Biochemist: The target is a DUF1488 domain-containing protein from Oxalobacteraceae: MIEYKGYRISVSALEQTWGFAFGEWNGAYRIWQTDNPEPIQGVVEGSAPSAYEAERKALRVVKFAIDDAIRRSGEHLRSALQHPDERLVF

The starting minibinder is: SKRRLLRAADWAFLHHMGNWSGGGPLTPEEKREFYEAGDEVLREILESDDLTREDVLRLVRRAMQAAIAEIERRKQ

Predicted complex (target, then binder):
Amino acid sequence: MIEYKGYRISVSALEQTWGFAFGEWNGAYRIWQTDNPEPIQGVVEGSAPSAYEAERKALRVVKFAIDDAIRRSGEHLRSALQHPDERLVF
Amino acid sequence: SKRRLLRAADWAFLHHMGNWSGGGPLTPEEKREFYEAGDEVLREILESDDLTREDVLRLVRRAMQAAIAEIERRKQ
């Protein structure tokens, strides 16, 4: 678990067991804000060839989303992560 | 272009299933409900020539929410 700008972040990886990206991995996240027991959770769009790479991507995406949400007063974090306009590329 | 739609469906399927399960193990019955829902969406994507990405995401969400509702109903 990592703390980042007032959020607590946990990342993990889920293997795709159905569909055309079978055998690839996507990063998953849980994000807690202070005093809220219900995390924002979901799966990052964009797969990776290993669990490690998927977790690294998820952490980068989450940190980017947090930075963006802070610039916008923080109310849009859940929406930004769960209704992405475009894939995050680093 | 169907490749992009199919990959979007793969992600959306994993997103809804993973979000519901918390990344934990699924029972055989839960797997069946989710995979049947995914197979229905896959069939519709393959049979249609004019779906957008947003259409695909909406189809997956609807199918996965229905699967979740059935799973939860059976646990009552």

Structural biologist: All structures and effects on binding here are computed predictions, not measurements.

Biochemist: The first trial is W11F, in the binder's first helix. What does the tryptophan touch, and how does the mutation fare?

Structural biologist: W11 hydrogen-bonds to the backbone of target V43 and rests against V43, E45 and P84. The variant ranks lower than the start, with no reliable placement on the target. Phenylalanine lacks the indole NH, so losing that bond may be the cost.

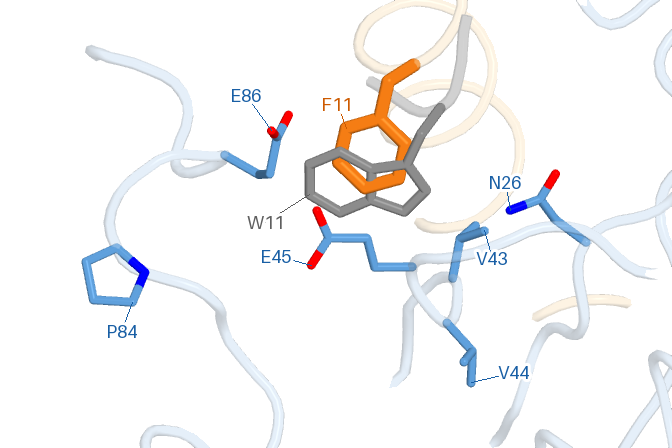
W11F near target V43, E45 and P84, with the old side chain gray, the new one orange and target residues blue. Each close-up shows one of several predicted models, with close polar atoms joined by dashes; some don't hold up in repeat predictions, and the text doesn't count them.

Biochemist: What about W11R, replacing the same contacts?

Structural biologist: It is predicted to weaken binding, and its pose is uncertain. Arginine can donate hydrogen bonds, but its flexible, charged chain is probably a poor substitute for a broad ring.

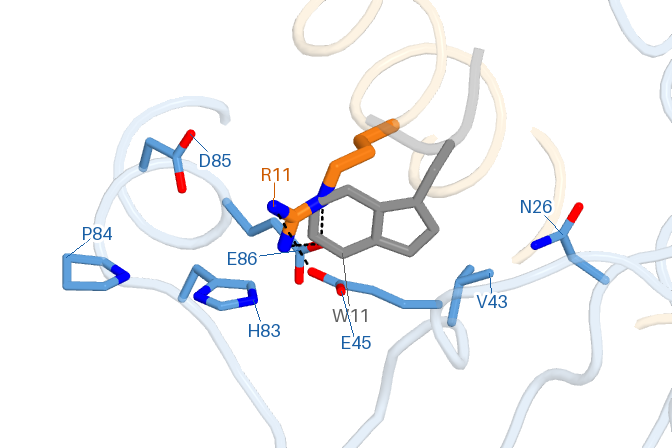
W11R beside target V43, E45 and P84.

Biochemist: L14Q changes a first-helix leucine that touches the target's own L14, N26 and V43. What happens?

Structural biologist: It is expected to hurt. No dependable arrangement emerges, but a polar amide would plausibly sit badly between the target's leucine and valine.

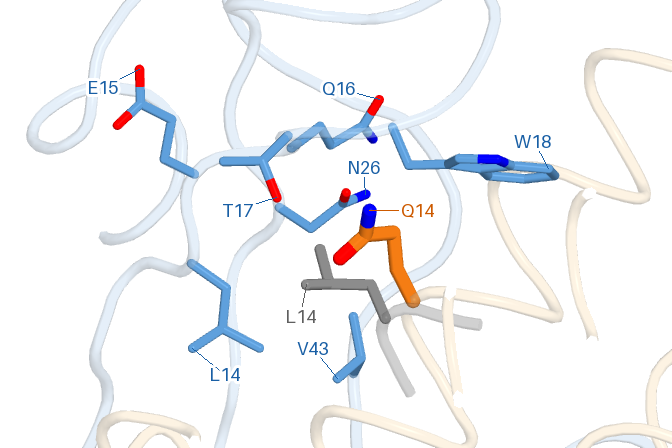
Binder mutation L14Q among target L14, N26 and V43.

Biochemist: In the second helix, D39 hydrogen-bonds to target W18. How does D39I do?

Structural biologist: It ranks about the same and is not kept. Isoleucine finds no steady partner, and the binder shifts. Its R7 loses a salt bridge to target E24, and its D10 loses contact with G19 and a bond to F20. Meanwhile, binder H15 meets target E86, and the loop backbone at G22 and G24 bonds to target S12 and A13. These changes may cancel out.

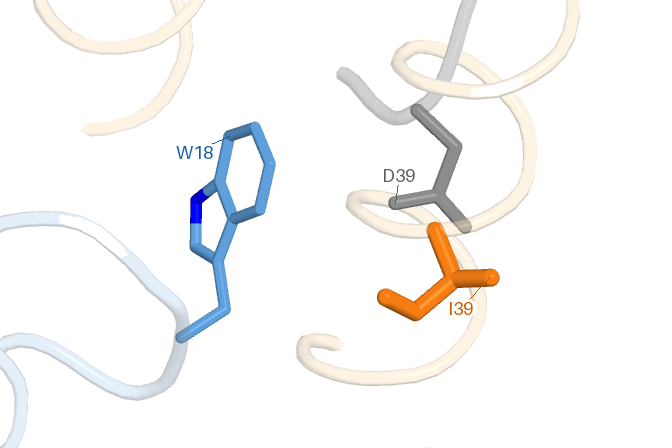
D39I with target W18.

Biochemist: Back at the tryptophan that bonds to target V43, what does W11Y do?

Structural biologist: The design ranks lower, with its position unresolved. Tyrosine offers both a ring and a donor, but presumably not in the geometry that indole provides.

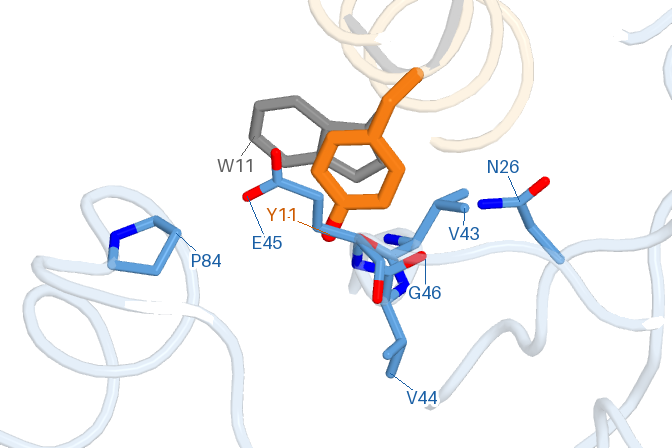
W11Y laid onto the earlier design's pose, near target V43, E45 and P84.

Biochemist: And L6F, where the first helix leans on target F20?

Structural biologist: Predicted binding is essentially unchanged, so leucine stays. Phenylalanine also touches F20, and its ring seems to add little.

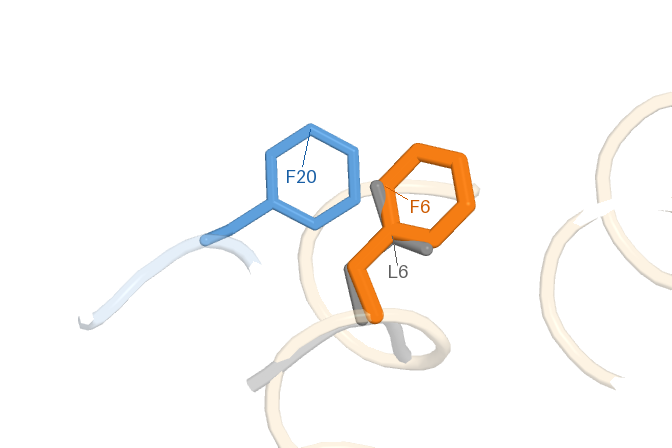
L6F beside target F20.

Biochemist: F13, in the same helix, lies against target W18. What comes of F13V?

Structural biologist: It ranks higher and becomes the best design so far. Valine still touches W18, while binder L14 gains contact with target Q16 and binder W11 leaves target P84. The smaller side chain may let the helix settle more comfortably.

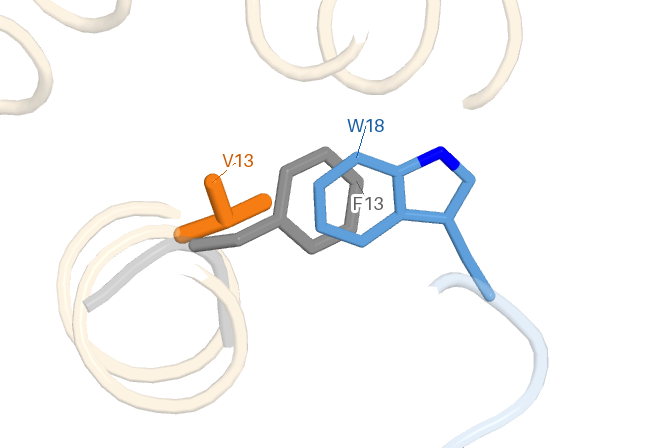
F13V beside target W18.

Biochemist: With V13 carried forward, what about H15M?

Structural biologist: This first-helix histidine sits against target G42 and hydrogen-bonds to the V43 backbone. Replacing it is expected to hurt. The variant cannot be placed with confidence, and methionine's inability to supply that bond is a likely reason.

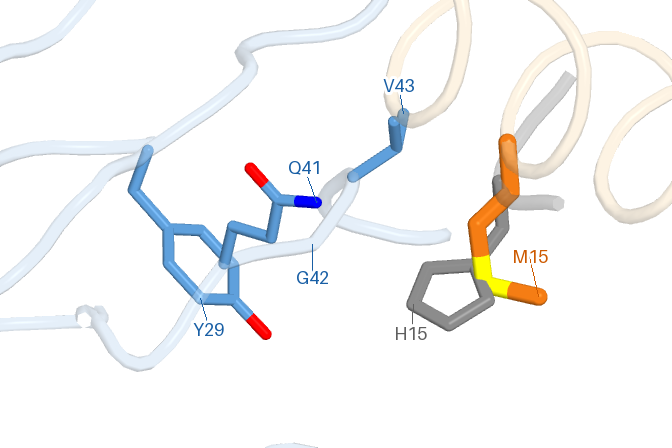
H15M near target Q41, G42 and V43.

Biochemist: Binder D10 touches G19 and F20 in a target loop and bonds to the backbone of F20 and A21. How does D10A fare?

Structural biologist: It ranks far lower, without a trustworthy pose. A carboxylate is well suited to accepting hydrogen bonds from backbone NH groups, and alanine probably gives up that hold on the loop.

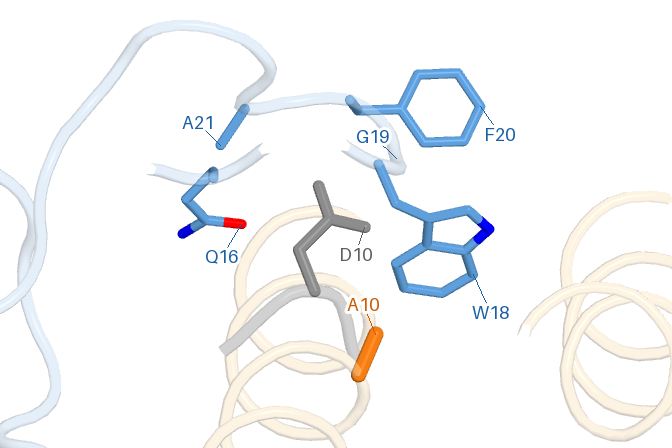
D10A laid onto the earlier design's pose, near target G19, F20 and A21.

Biochemist: And D10N, against that same loop?

Structural biologist: It is predicted to weaken binding greatly, and the placement is again unclear. Asparagine is about the size of aspartate, which suggests that the charge or the paired acceptor oxygens matter.

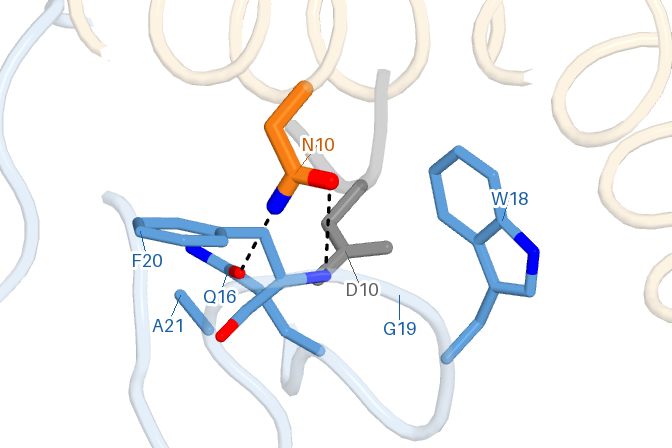
D10N near target G19, F20 and A21.

Biochemist: W11 now lies along target V43, V44 and E45, still bonded to the V43 backbone. What does W11H give?

Structural biologist: A far lower ranking, and no convincing model of the complex. Histidine has a ring NH, but likely lacks tryptophan's reach and hydrophobic surface.

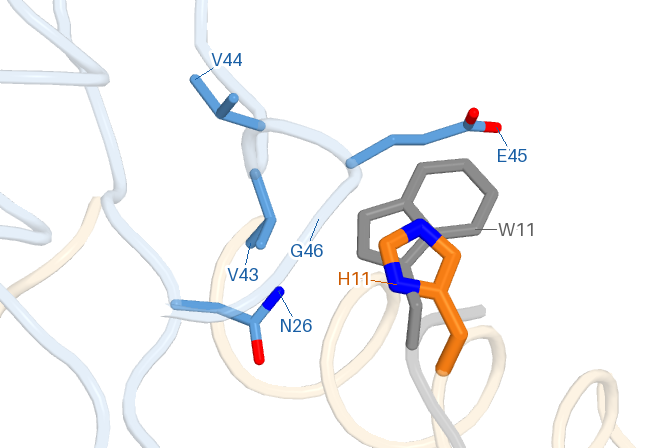
W11H beside target V43, V44 and E45.

Biochemist: What about N19L, where the backbone of the first helix bonds to target Q41?

Structural biologist: In this design it is expected to hurt badly, and no reliable pose results. The contacts don't explain why, since leucine has the same backbone groups.

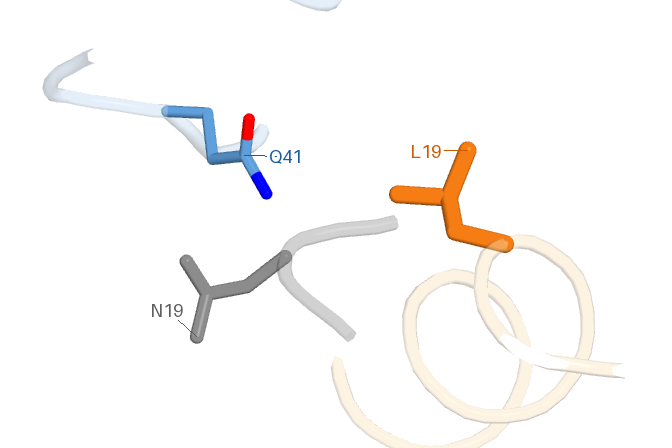
N19L laid onto the earlier design's pose, beside target Q41.

Biochemist: From the third helix, R53 forms a salt bridge with target E45. How does R53F compare?

Structural biologist: It ranks far below the best design so far. Its docking is uncertain, but phenylalanine cannot pair with glutamate, so the lost charge attraction is the probable cause.

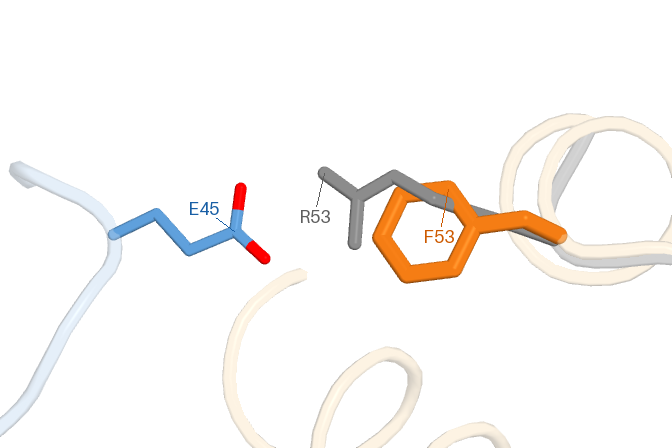
R53F laid onto the earlier design's pose, beside target E45.

Biochemist: Binder L14 currently touches target L14, Q16, N26 and V43. What happens with L14V?

Structural biologist: The prediction is weaker binding, with no settled placement. Valine is hydrophobic but shorter. Taken with the glutamine result, this suggests the site needs both reach and a nonpolar side chain.

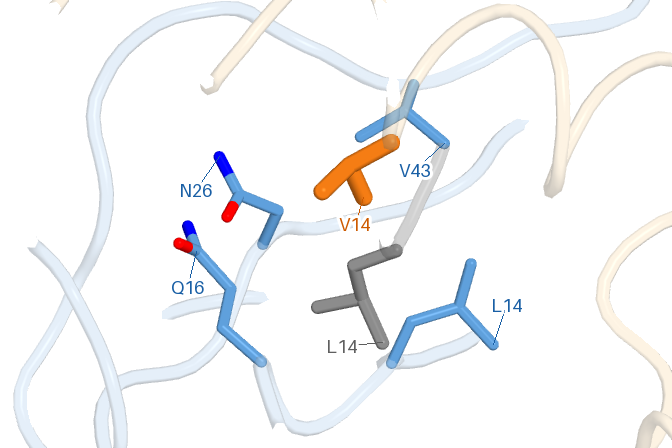
Binder mutation L14V among target L14, Q16, N26 and V43.

Biochemist: L42Y changes a second-helix residue resting on target W18 and F20. What is the result?

Structural biologist: It is predicted to strengthen binding and is carried forward. Tyrosine keeps those contacts, adds target G19 and hydrogen-bonds to the F20 backbone, while binder D10 gives up its contacts with G19 and F20. A ring tipped with a hydroxyl may suit this loop because it can cover aromatic side chains and bond to backbone at once.

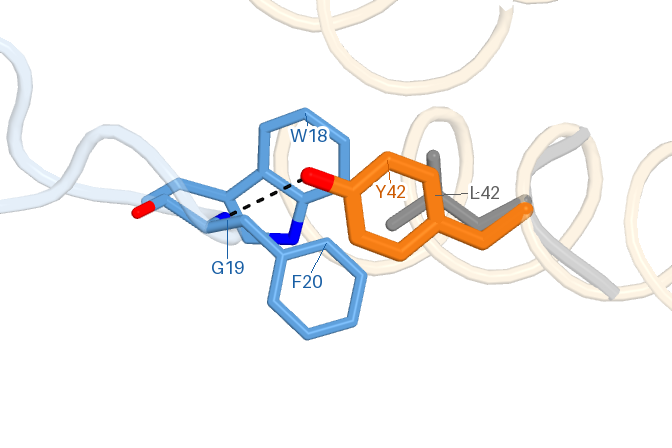
L42Y with the old binder laid onto the new pose, near target W18, G19 and F20.

Biochemist: With Y42 present, N19 touches target Q41 and bonds to it through the binder backbone. How does N19L do here?

Structural biologist: It ranks about level and is not adopted. Leucine lies against Q41 without the hydrogen bond, perhaps an even trade.

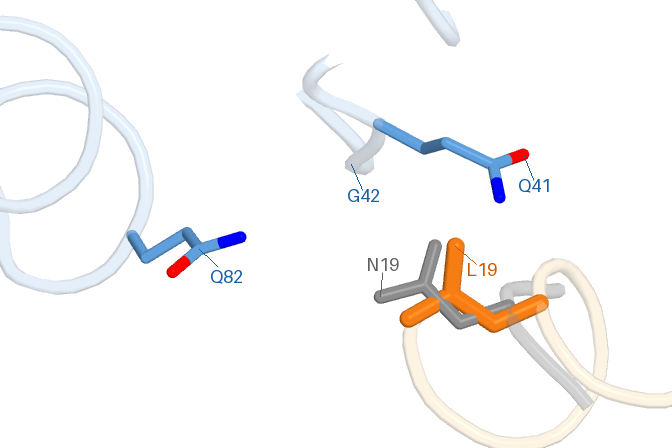
N19L near target Q41, G42 and Q82.

Biochemist: G18, in the first helix, only grazes target L14. What about G18Y?

Structural biologist: This is expected to help, and gives the best design so far. Tyrosine reaches target strand residues L14, A28, G42 and V43, likely filling space that glycine leaves empty. It may also steady the helix. Elsewhere, binder R3 and R7 replace L6 against target F20, binder W11 meets target Q82, and binder N19 loses its packing and backbone bond with Q41.

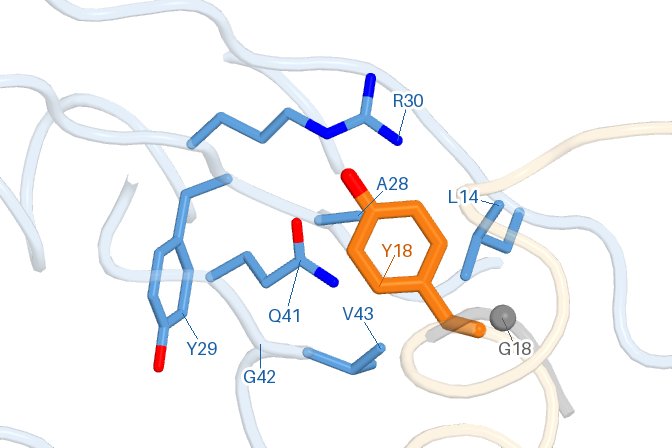
G18Y among target L14, A28, G42 and V43.

Biochemist: With Y18 in place, N19 has a different hydrogen bond to target Q41. What does N19L do in this setting?

Structural biologist: It ranks higher and is kept. Leucine rests against Q41, binder Y18 gains a hydrogen bond to target R30, and binder W11 and A12 lose contacts around target Q82 and P84. Possibly, with the backbone bond already gone, leucine costs little and lets the neighboring tyrosine sit better.

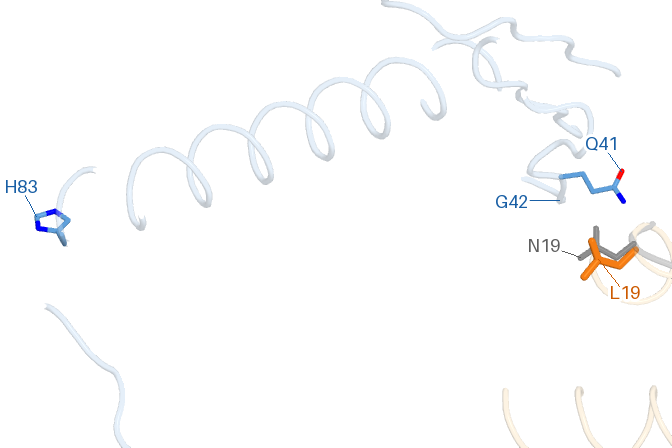
N19L near target Q41, G42 and H83.

Biochemist: And D39E, at the aspartate bonded to target W18?

Structural biologist: It is predicted to weaken binding, so D39 stays. Glutamate makes only glancing contact with W18. The charge is unchanged, so the extra length probably spoils the hydrogen-bond geometry.

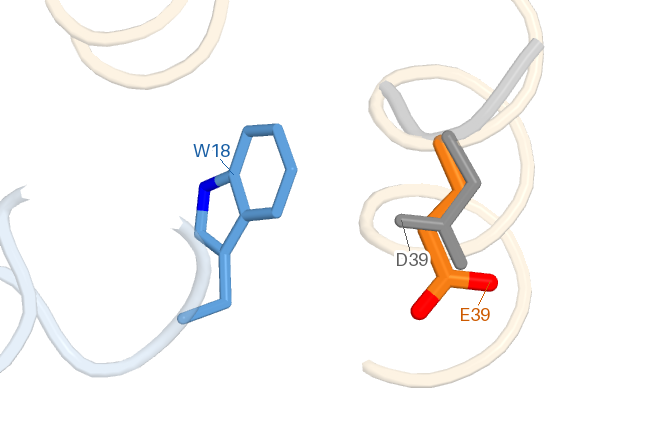
D39E beside target W18.

Biochemist: Which design is best overall?

Structural biologist: The one combining F13V, G18Y, N19L and L42Y, which ranks far higher than the start and has a confidently predicted interface: SKRRLLRAADWAVLHHMYLWSGGGPLTPEEKREFYEAGDEVYREILESDDLTREDVLRLVRRAMQAAIAEIERRKQ

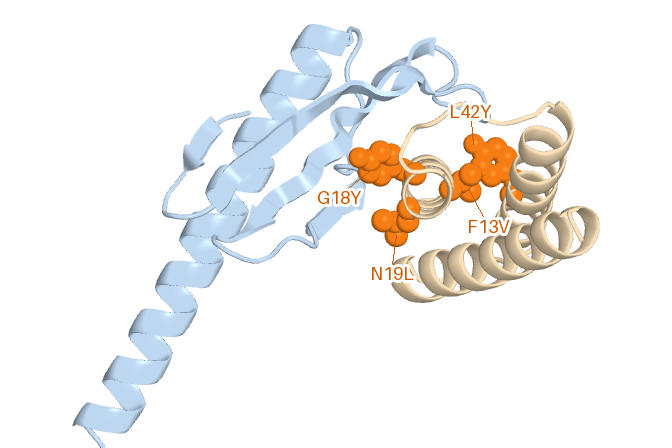
The whole final complex, with the target pale blue, the binder pale orange and side chains that differ from the start as orange spheres.

Biochemist: What does this target want from a binder?

Structural biologist: The predictions favor hydrogen bonds to its exposed backbone, surrounded by well-fitted packing. Along the target strands, that means binder W11 and H15 bonding to V43, leucine at binder position 14, and tyrosine at 18 covering the nearby surface and reaching target R30. Arginine at 53 complements target E45.

At the target loop from T17 to A21, they favor binder D10 and Y42 for backbone bonds and a compact valine at 13 against W18. Binder position 6 accepts leucine or phenylalanine. At 39, aspartate outranks glutamate, although isoleucine does about as well in a shifted pose.

They argue against replacing W11, even with other aromatics, putting methionine at 15, removing the charge at 10 or 53, or making 14 shorter or polar. Leucine at 19 depends on context: it is strongly disfavored before Y42 is present, neutral with Y42, and favored once Y18 sits beside it.